# Antibody variants against a lipocalin-like protein

The target is a lipocalin-like protein from Flavobacterium: MNLTGNWQGFYEYGSGYDLPYFGQRVNIKASITDTNGSFTGEIEEDDSVFSTKLNATIKGFVEDGFISFIKQYQKYPIISDDYSSIITYEDKTLEIEYEGILDENNNSIYGNWYIMTENNDEIASQGIWLLTKI

The starting antibody Fv, with heavy (H:) and light (L:) chains each numbered sequentially: VH: QVQLVQSGAEVKKPGASVKVSCKASGYTFIHYFIHWVRQAPGQGLEWMGYINILDGKAKYHQNFKDRVTMTRDTSISTAYMELSRLRSDDTAVYYCARAGEPFTPTGYFKYWGQGTTVTVSS VL: DIVMSQSPSSLSASVGDRVTITCKSSQSLFNSNLNLNYLAWYQQKPGKSPKLLIYWAIFLNSGVPDRFSGSGSGTDFTLTISSLQPEDFATYYCQQFRPPLTFGQGTKLEIK

In silico complex, binder last:
Amino acid sequence: MNLTGNWQGFYEYGSGYDLPYFGQRVNIKASITDTNGSFTGEIEEDDSVFSTKLNATIKGFVEDGFISFIKQYQKYPIISDDYSSIITYEDKTLEIEYEGILDENNNSIYGNWYIMTENNDEIASQGIWLLTKI
Amino acid sequence: QVQLVQSGAEVKKPGASVKVSCKASGYTFIHYFIHWVRQAPGQGLEWMGYINILDGKAKYHQNFKDRVTMTRDTSISTAYMELSRLRSDDTAVYYCARAGEPFTPTGYFKYWGQGTTVTVSS
Amino acid sequence: DIVMSQSPSSLSASVGDRVTITCKSSQSLFNSNLNLNYLAWYQQKPGKSPKLLIYWAIFLNSGVPDRFSGSGSGTDFTLTISSLQPEDFATYYCQQFRPPLTFGQGTKLEIK
């Protein structure tokens, strides 16, 4: 199935996060261009308190119903101490790994995202995500 | 499991310096701020400052800003606190602590190092 | 700096007692964006690192028994132990966590 098109959904904070973040969702919209199972795209986040409020790029693949991609923020976010704003580092990036499956019956892709420990040997934090084709 | 393991106890004379290390494991080191807190014998807790591990920039409490330096080495997941021109009233247990949430200097502390006793005596 | 004042400075209690410790800040700790307060509670036993009990004034830290609870808003906060256990005899600190960070002077809870 070709993933080209516009998508909407969310990502959700899971293990590795404490309240108030744990279980919270950030609404997202994505535009994807898929060429023979290799795809790129962009993600926009909502403006909620738990959002990075940053756009990101994605790059990955889909094969036999398995989907894998890297979401990259082109700026690194630091939350202000009053939680009213995001201070960004323009010369640094933040990357998040996404894995999941394609559900053709519901025009959906969904799964887990995760951040690895510094030694890249364990999952440090993770959550879930879902995108549905518009 | 998140762990912060600190260097061992130190005995120093007035005027010397001490450098305490804090080795982190079990999480993504660059995503969290590290804070330093000390406790003099029989006293409460005193915040010294924090370091942003991502860029290495630190913010110090005004009482320490002329004598304290906080650094890190991301290749070995280790933060450092150096206190110079030691005085007898710098005798304390020094703790590193990780911020509770990523990407913010906001500092409640779920994870603490075991503490490093620094004794300054003439 | 925001001043944190704990009350009482010490108290004696028996196993099974309900205990309350109060903490007052010189400025409001309320965050309107999160609808939460910048307040944490710690337990510390001699020779040990502080242990986080409560964060954001009301959230129980993972692994902390549910006999501990936090309440309050603005400038007035309370830590409650509903039924005191032998392992609860310790010193308790409140902390506000907007830089520069400040701690209360502590409350020593002793066996009666």
């Amino acid at each position: 199935m070709n993933l080209t098109g516009n998508w909407q959904g969310f990502y959700e904070y899971g293990s590795g996060y404490d309240l108030p973040y744990f279980g919270q969702r950030v609404n997202i919209k994505a535009s994807i261009t898929d060429t023979n199972g290799s795809f790129t795209g962009e993600i926009e986040e909502d403006d909620s308190v738990f959002s990075t409020k940053l756009n990101a790029t994605i790059k990955g693949f889909v094969e036999d119903g398995f989907i894998s991609f890297i979401k990259q923020y082109q700026k690194y976010p630091i939350i202000s101490d009053d939680y009213s704003s995001i201070i960004t580092y323009e010369d640094k990036t933040l990357e998040i790994e996404y894995e999941g499956i394609l559900d053709e019956n519901n025009n959906s892709i969904y799964g887990n995202w995760y951040i690895m420990t510094e030694n890249n040997d364990e999952i440090a934090s993770q959550g879930i995500w879902l995108l549905t084709k518009i | 499991q998140v762990q912060l393991v600190q260097s061992g106890a130190e005995v120093k004379k007035p005027g010397a310096s001490v450098k305490v290390s804090c080795k982190a494991s079990g999480y993504t080191f660059i995503h969290y701020f590290i804070h330093w807190v000390r406790q003099a014998p029989g006293q409460g807790l005193e915040w010294m400052g924090y370091i942003n591990i991502l860029d290495g920039k630190a913010k110090y409490h005004q009482n320490f800003k002329d004598r304290v330096t906080m650094t890190r080495d991301t290749s070995i997941s280790t933060a450092y606190m150096e206190l110079s021109r030691l005085r007898s009233d710098d005798t304390a247990v020094y703790y590193c602590a990780r911020a509770g949430e990523p990407f913010t200097p906001t500092g409640y502390f779920k994870y603490w190092g075991q503490g490093t006793t620094v004794t300054v005596s003439s | 700096d925001i001043v944190m004042s704990q009350s009482p400075s010490s108290l004696s209690a028996s196993v099974g007692d309900r205990v309350t410790i109060t903490c007052k800040s010189s400025q409001s700790l309320f965050n309107s964006n999160l609808n939460l307060n910048y307040l944490a509670w710690y337990q510390q036993k001699p020779g040990k690192s502080p242990k986080l009990l409560i964060y954001w004034a009301i959230f129980l830290n993972s692994g902390v028994p549910d006999r501990f609870s936090g309440s309050g808003s603005g400038t007035d906060f309370t830590l409650t132990i509903s039924s005191l256990q032998p392992e609860d005899f310790a010193t308790y600190y409140c902390q506000q966590f907007r830089p520069p960070l400040t701690f209360g002077q502590g409350t020593k809870l002793e066996i009666k």

Every structure and change in binding here is predicted by computation, not measured.

## Candidate 1

Q: Does aspartate in place of H:Asn52 undermine what the starting design does well?

A: No, predicted binding improves greatly, and this becomes the incumbent, the best design so far. Both side chains hydrogen-bond from CDR-H2 to target Tyr89, but aspartate also rests against it. A carboxylate may be the better partner for the tyrosine hydroxyl.

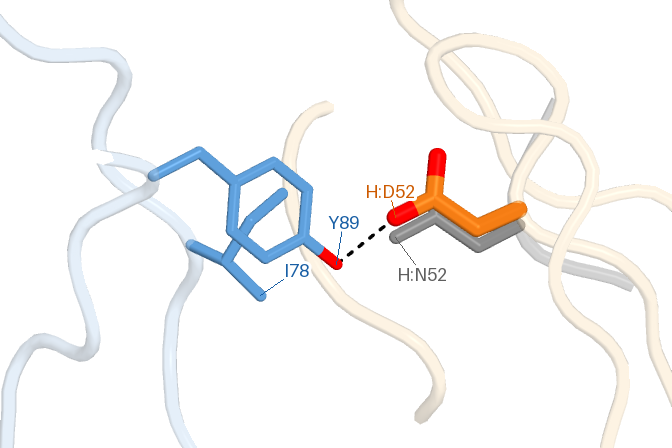
Aspartate (orange) in place of H:Asn52 (gray), with target Ile78 and Tyr89 (blue). In every panel, a dashed line is a polar contact in that particular model; the text follows the consensus of the predictions, so the two can differ.

## Candidate 2

Q: Would leucine in place of H:Phe33, with phenylalanine in place of H:Tyr108, bind less well than the incumbent?

A: Yes, far less well in the prediction, which finds no reliable binding arrangement. H:Phe33 lies against target Ile78, and H:Tyr108 grazes target Asp18 and Leu19. Losing either the first's ring or the second's hydroxyl could be responsible.

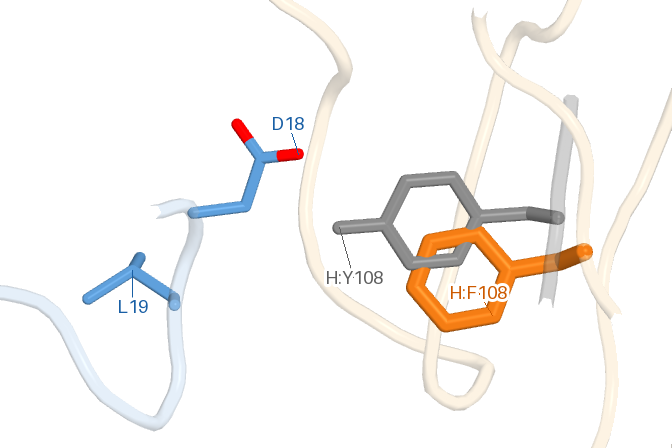
Phenylalanine in place of H:Tyr108, with target Asp18 and Leu19.

## Candidate 3

Q: Would valine in place of H:Thr28, with glutamine in place of H:Glu101, bind better or worse?

A: Better, by prediction, and both swaps carry forward. In CDR-H3, glutamine trades a hydrogen bond to target Tyr83 for bonds to the backbone of target Asp18 and Leu19. Removing a negative charge near Asp18 plausibly helps. Valine gives up threonine's bond to the target's Met116 backbone, and neither swap's contribution is isolated.

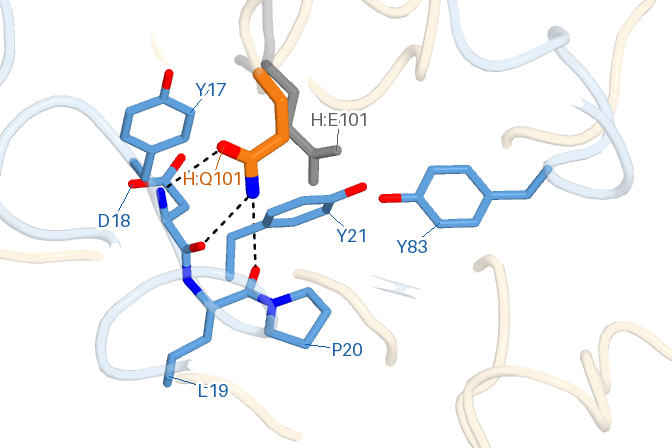
Glutamine in place of H:Glu101, with target Asp18, Leu19 and Tyr83.

## Candidate 4

Q: Should we prioritize histidine in place of H:Pro105, with tryptophan in place of L:Tyr55?

A: No, predicted binding falls steeply, with no trustworthy complex to inspect. In the incumbent, the proline meets target Asp81, while the framework tyrosine lies against target Asp18 and Leu19 and hydrogen-bonds to the latter's backbone. Larger rings may not fit.

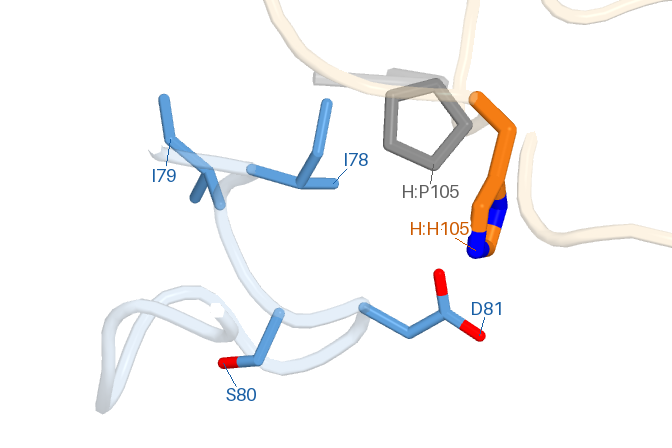
Histidine in place of H:Pro105, with target Ser80 and Asp81.

## Candidate 5

Q: With tyrosine in place of both H:Asp55 and H:Thr106, would binding suffer?

A: Yes, it is predicted to suffer badly. The aspartate hydrogen-bonds to target Tyr89, and the threonine just reaches target Tyr83. The new rings may crowd these sites, though their placement is too uncertain to tell.

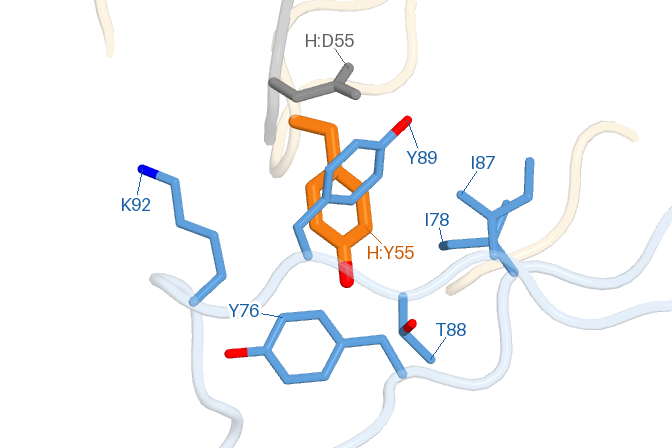
Tyrosine in place of H:Asp55, with target Tyr76, Tyr89 and Lys92.

## Candidate 6

Q: Would tryptophan in place of H:Leu54, with asparagine in place of H:Pro102, outcompete the incumbent?

A: No, it is expected to lose heavily. Leucine nestles among target Tyr76, Tyr89 and Lys92, whereas tryptophan keeps only Lys92. Asparagine replaces proline's packing against target Tyr17 with a hydrogen bond. Other packing disappears too, suggesting a broader disturbance of the fit.

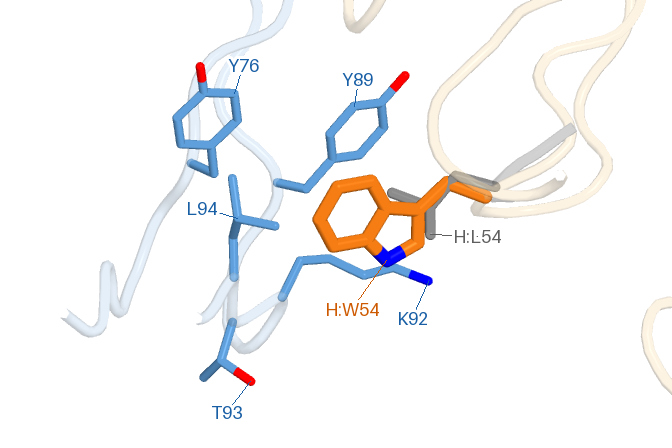
Tryptophan in place of H:Leu54, with target Tyr76, Tyr89 and Lys92.

## Candidate 7

Q: Does arginine in place of both H:Gln101 and L:Tyr55 undermine the incumbent?

A: Yes, predicted binding drops sharply, and no dependable arrangement emerges. Both original residues hydrogen-bond to the target backbone around Asp18 and Leu19. Positive charge might seem attractive beside an aspartate, but long arginines may be unable to preserve those bonds.

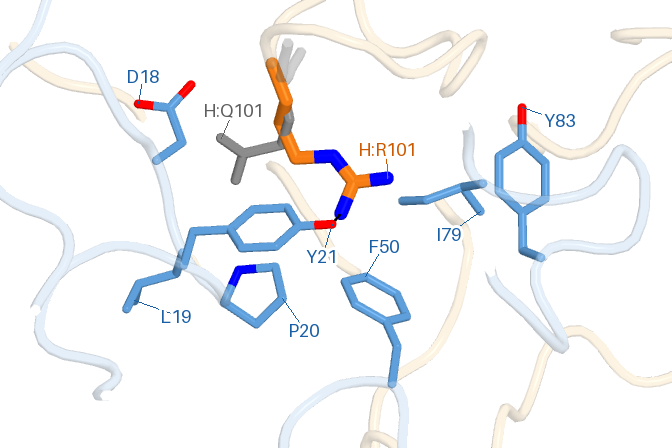
Arginine in place of H:Gln101, with target Asp18, Leu19 and Tyr21.

## Candidate 8

Q: Would threonine in place of H:Val28, with methionine in place of L:Phe97, bind less well?

A: Yes, much less well, as computed. Threonine regains its packing against target Ile115 and its bond to the Met116 backbone, while H:Ser77 loses a bond to target Glu118. Neither residue at L:97 touches the target steadily, so the contacts do not explain so large a fall.

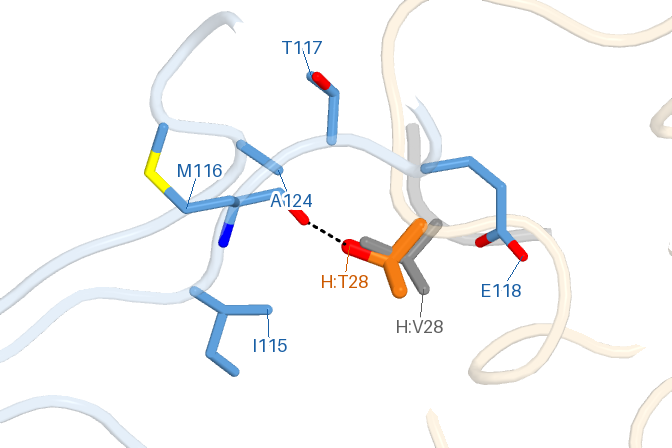
Threonine in place of H:Val28, with target Ile115, Met116 and Glu118.

## Candidate 9

Q: Would glutamate in place of H:Pro105, with tryptophan in place of L:Tyr55, bind better or worse?

A: Far worse, by prediction, and the new contacts are uncertain. Glutamate could repel target Asp81, which the proline touches. Tryptophan, shared with candidate 4, may forfeit tyrosine's bond to the target's Leu19 backbone, but neither pair tests it alone.

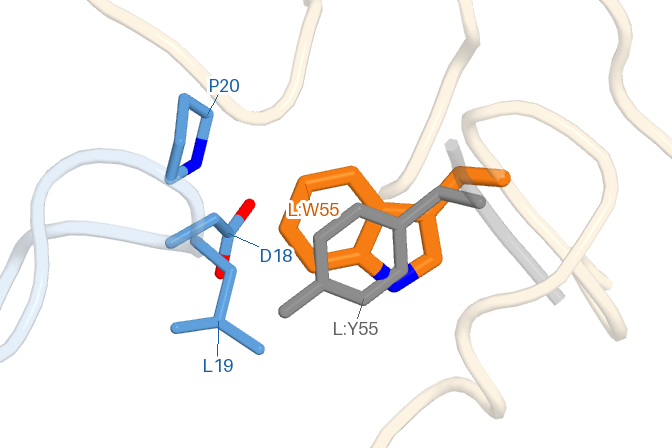
Tryptophan in place of L:Tyr55, with target Asp18, Leu19 and Pro20.

## Candidate 10

Q: Does tryptophan in place of H:Asp52, with methionine in place of H:Thr106, deserve priority?

A: No, modelled binding is much weaker. Tryptophan spreads across target Tyr76, Ile78 and Tyr89, and methionine presses against target Tyr83, which threonine only brushes. However, Tyr89 loses aspartate's hydrogen bond and its packing with H:Leu54. Added surface apparently cannot compensate.

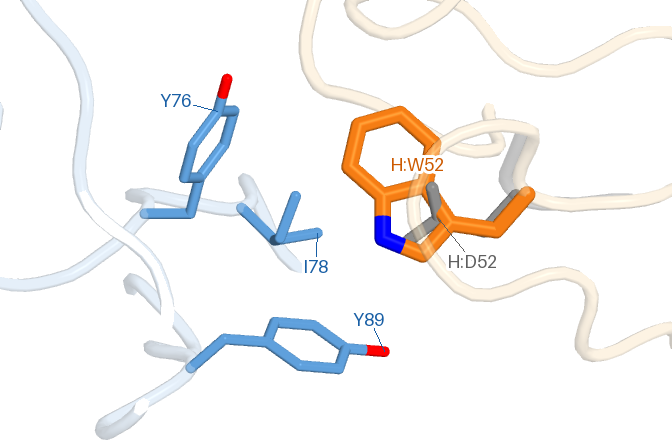
Tryptophan in place of H:Asp52, with target Tyr76, Ile78 and Tyr89.

## Candidate 11

Q: With glutamate in place of H:Asp52, would binding suffer?

A: No, it is predicted to hold about steady, and the incumbent stays. Glutamate keeps the hydrogen bond and packing with target Tyr89 and also reaches target Ile78. The shared carboxylate seems to matter more than the exact length.

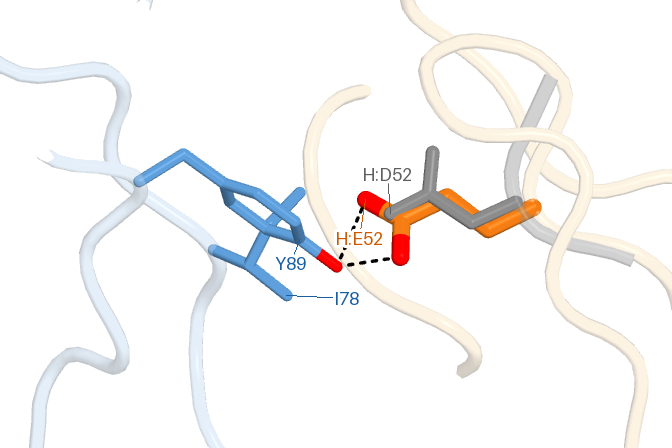
Glutamate in place of H:Asp52, with target Ile78 and Tyr89.

## Candidate 12

Q: Would phenylalanine in place of L:Leu34, with histidine in place of L:Tyr38, outcompete the incumbent?

A: Plausibly yes: predicted binding improves, and both CDR-L1 swaps are kept. Phenylalanine retains leucine's contacts with target Val49, Phe50 and Tyr83 and adds Pro20 and Tyr21, perhaps filling this hydrophobic patch better. Histidine leans on target Tyr83, where tyrosine instead bonds to the Asp82 backbone. The gain belongs to the pair.

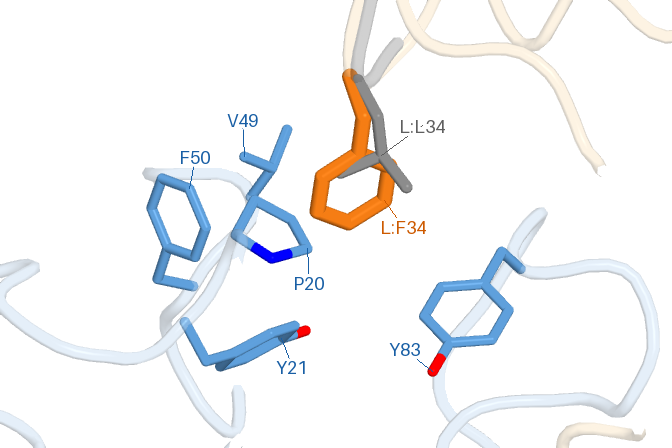
Phenylalanine in place of L:Leu34, with target Pro20, Tyr21, Val49, Phe50 and Tyr83.

## Candidate 13

Q: Does valine in place of H:Ile30, with leucine in place of L:Phe59, undermine the incumbent?

A: Yes, severely, according to the prediction. Valine, like isoleucine, only skims target Tyr76, and leucine keeps phenylalanine's contact with target Leu19. H:Gln101 loses its packing against target Tyr17, but such modest changes leave the drop largely unexplained.

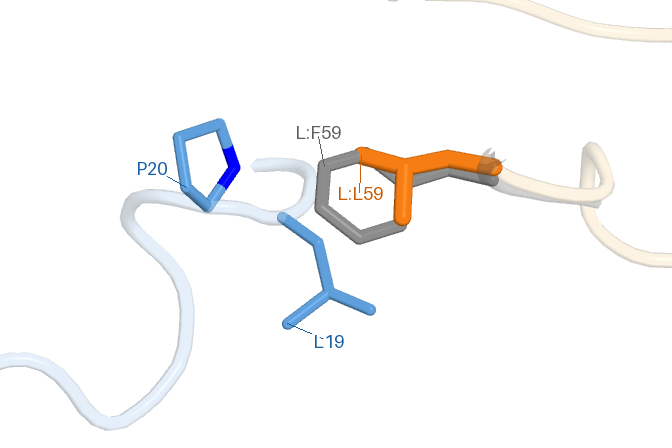
Leucine in place of L:Phe59, with target Leu19 and Pro20.

## Candidate 14

Q: Would phenylalanine in place of H:Thr104, with valine in place of L:Tyr55, bind less well?

A: Yes, computed binding is far poorer. Phenylalanine touches target Tyr21, Ile79 and Tyr83 but sacrifices threonine's bond to the Ile79 backbone. Valine loses tyrosine's hold on target Asp18 and Leu19. These losses probably outweigh the new packing.

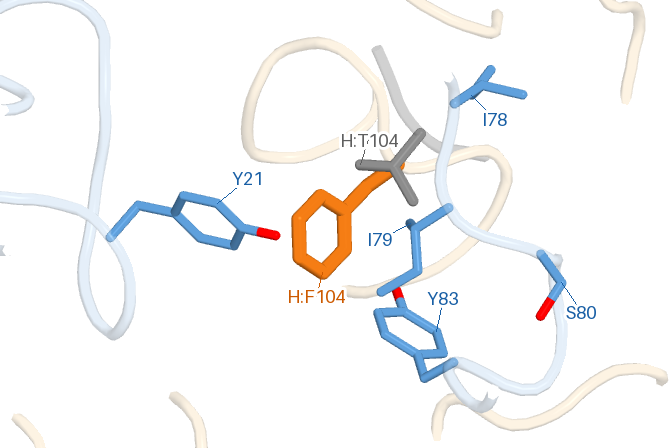
Phenylalanine in place of H:Thr104, with target Tyr21, Ile79 and Tyr83.

## Candidate 15

Q: Would arginine in place of H:Phe33, with lysine in place of H:Asp52, bind better or worse?

A: Much worse, the prediction says, without settling on a credible complex. Arginine puts charge where phenylalanine covers the target's hydrophobic Ile78, and lysine reverses the charge beside target Tyr89. Either could spoil the fit.

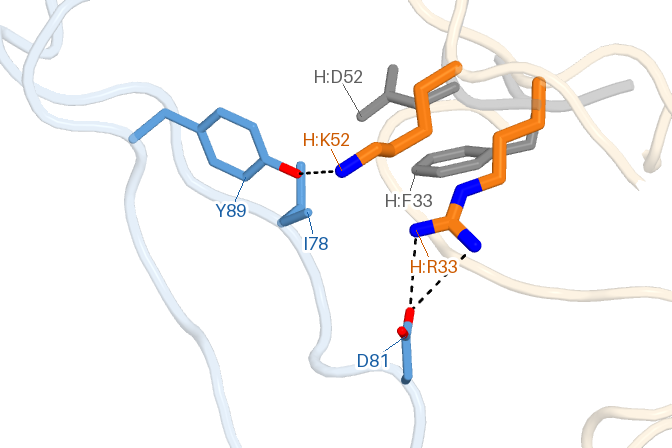
Arginine in place of H:Phe33 and lysine in place of H:Asp52, with target Ile78, Asp81 and Tyr89.

## Candidate 16

Q: Should we prioritize tyrosine in place of H:Asp52, with lysine in place of H:Phe103?

A: No, expected binding falls a long way. Tyrosine adds packing but loses the hydrogen bond to target Tyr89. Lysine keeps the backbone bond to target Ile79 yet lacks phenylalanine's contacts with target Leu94 and Ile115, which presumably prefer a nonpolar neighbour.

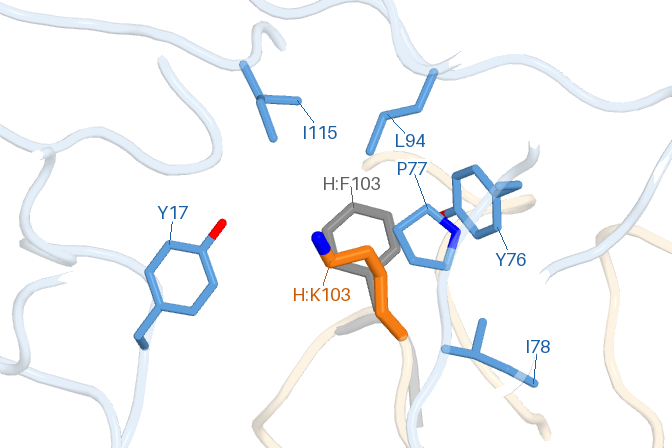
Lysine in place of H:Phe103, with target Tyr76, Ile78, Leu94 and Ile115.

## Candidate 17

Q: With tyrosine in place of L:Phe34 and glutamine in place of L:His38, would binding suffer?

A: No, predicted binding is about level, so the incumbent stands. Tyrosine preserves the ring's contacts and adds a hydrogen bond to target Tyr21, while glutamine touches target Tyr83 more lightly than histidine does. The effects may cancel, or both may be small.

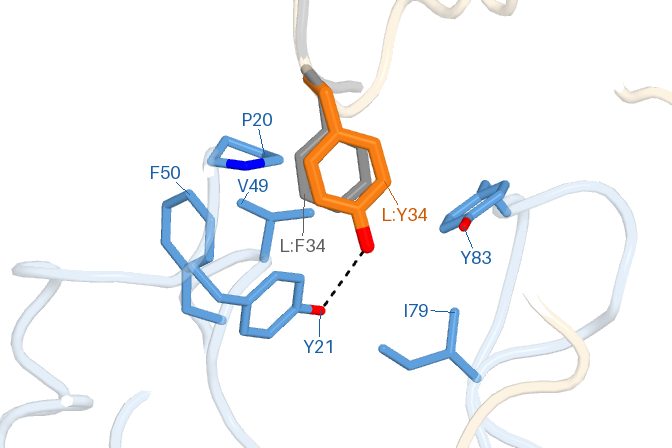
Tyrosine in place of L:Phe34, with target Tyr21, Phe50 and Tyr83.

## What the predictions favor

Candidate 12 is the best overall, with predicted binding far above the start. It carries H:Val28, H:Asp52, H:Gln101, L:Phe34 and L:His38.

Its sequence: VH: QVQLVQSGAEVKKPGASVKVSCKASGYVFIHYFIHWVRQAPGQGLEWMGYIDILDGKAKYHQNFKDRVTMTRDTSISTAYMELSRLRSDDTAVYYCARAGQPFTPTGYFKYWGQGTTVTVSS VL: DIVMSQSPSSLSASVGDRVTITCKSSQSLFNSNFNLNHLAWYQQKPGKSPKLLIYWAIFLNSGVPDRFSGSGSGTDFTLTISSLQPEDFATYYCQQFRPPLTFGQGTKLEIK

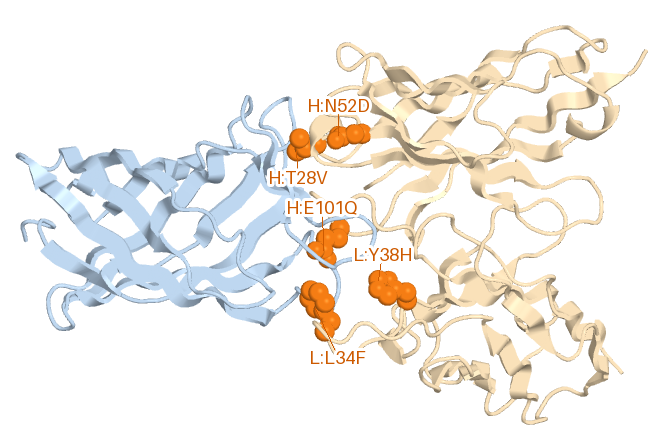
The whole final complex, target pale blue and binder pale orange, with side chains that differ from the start as orange spheres.

Along the target's strands, the predictions favor an acidic side chain at H:52 to bond with Tyr89, the only preference isolated by single swaps. Around it, they favor nonpolar cover: H:Phe33 on target Ile78, H:Leu54 against Tyr76 and Tyr89, and H:Phe103 against Tyr76, Leu94 and Ile115. H:Thr104 supplies a bond to the target's Ile79 backbone.

On the target's loops, the favored designs have neutral glutamine at H:101, an aromatic ring at L:34 beside target Phe50, and tyrosine at L:55 bonding to the target's Leu19 backbone.

Paired swaps suggest what to avoid: bulky rings at H:52 or H:54, positive charge at hydrophobic contacts, replacing the CDR-H3 prolines or L:Tyr55, and assuming that more contact means better predicted binding.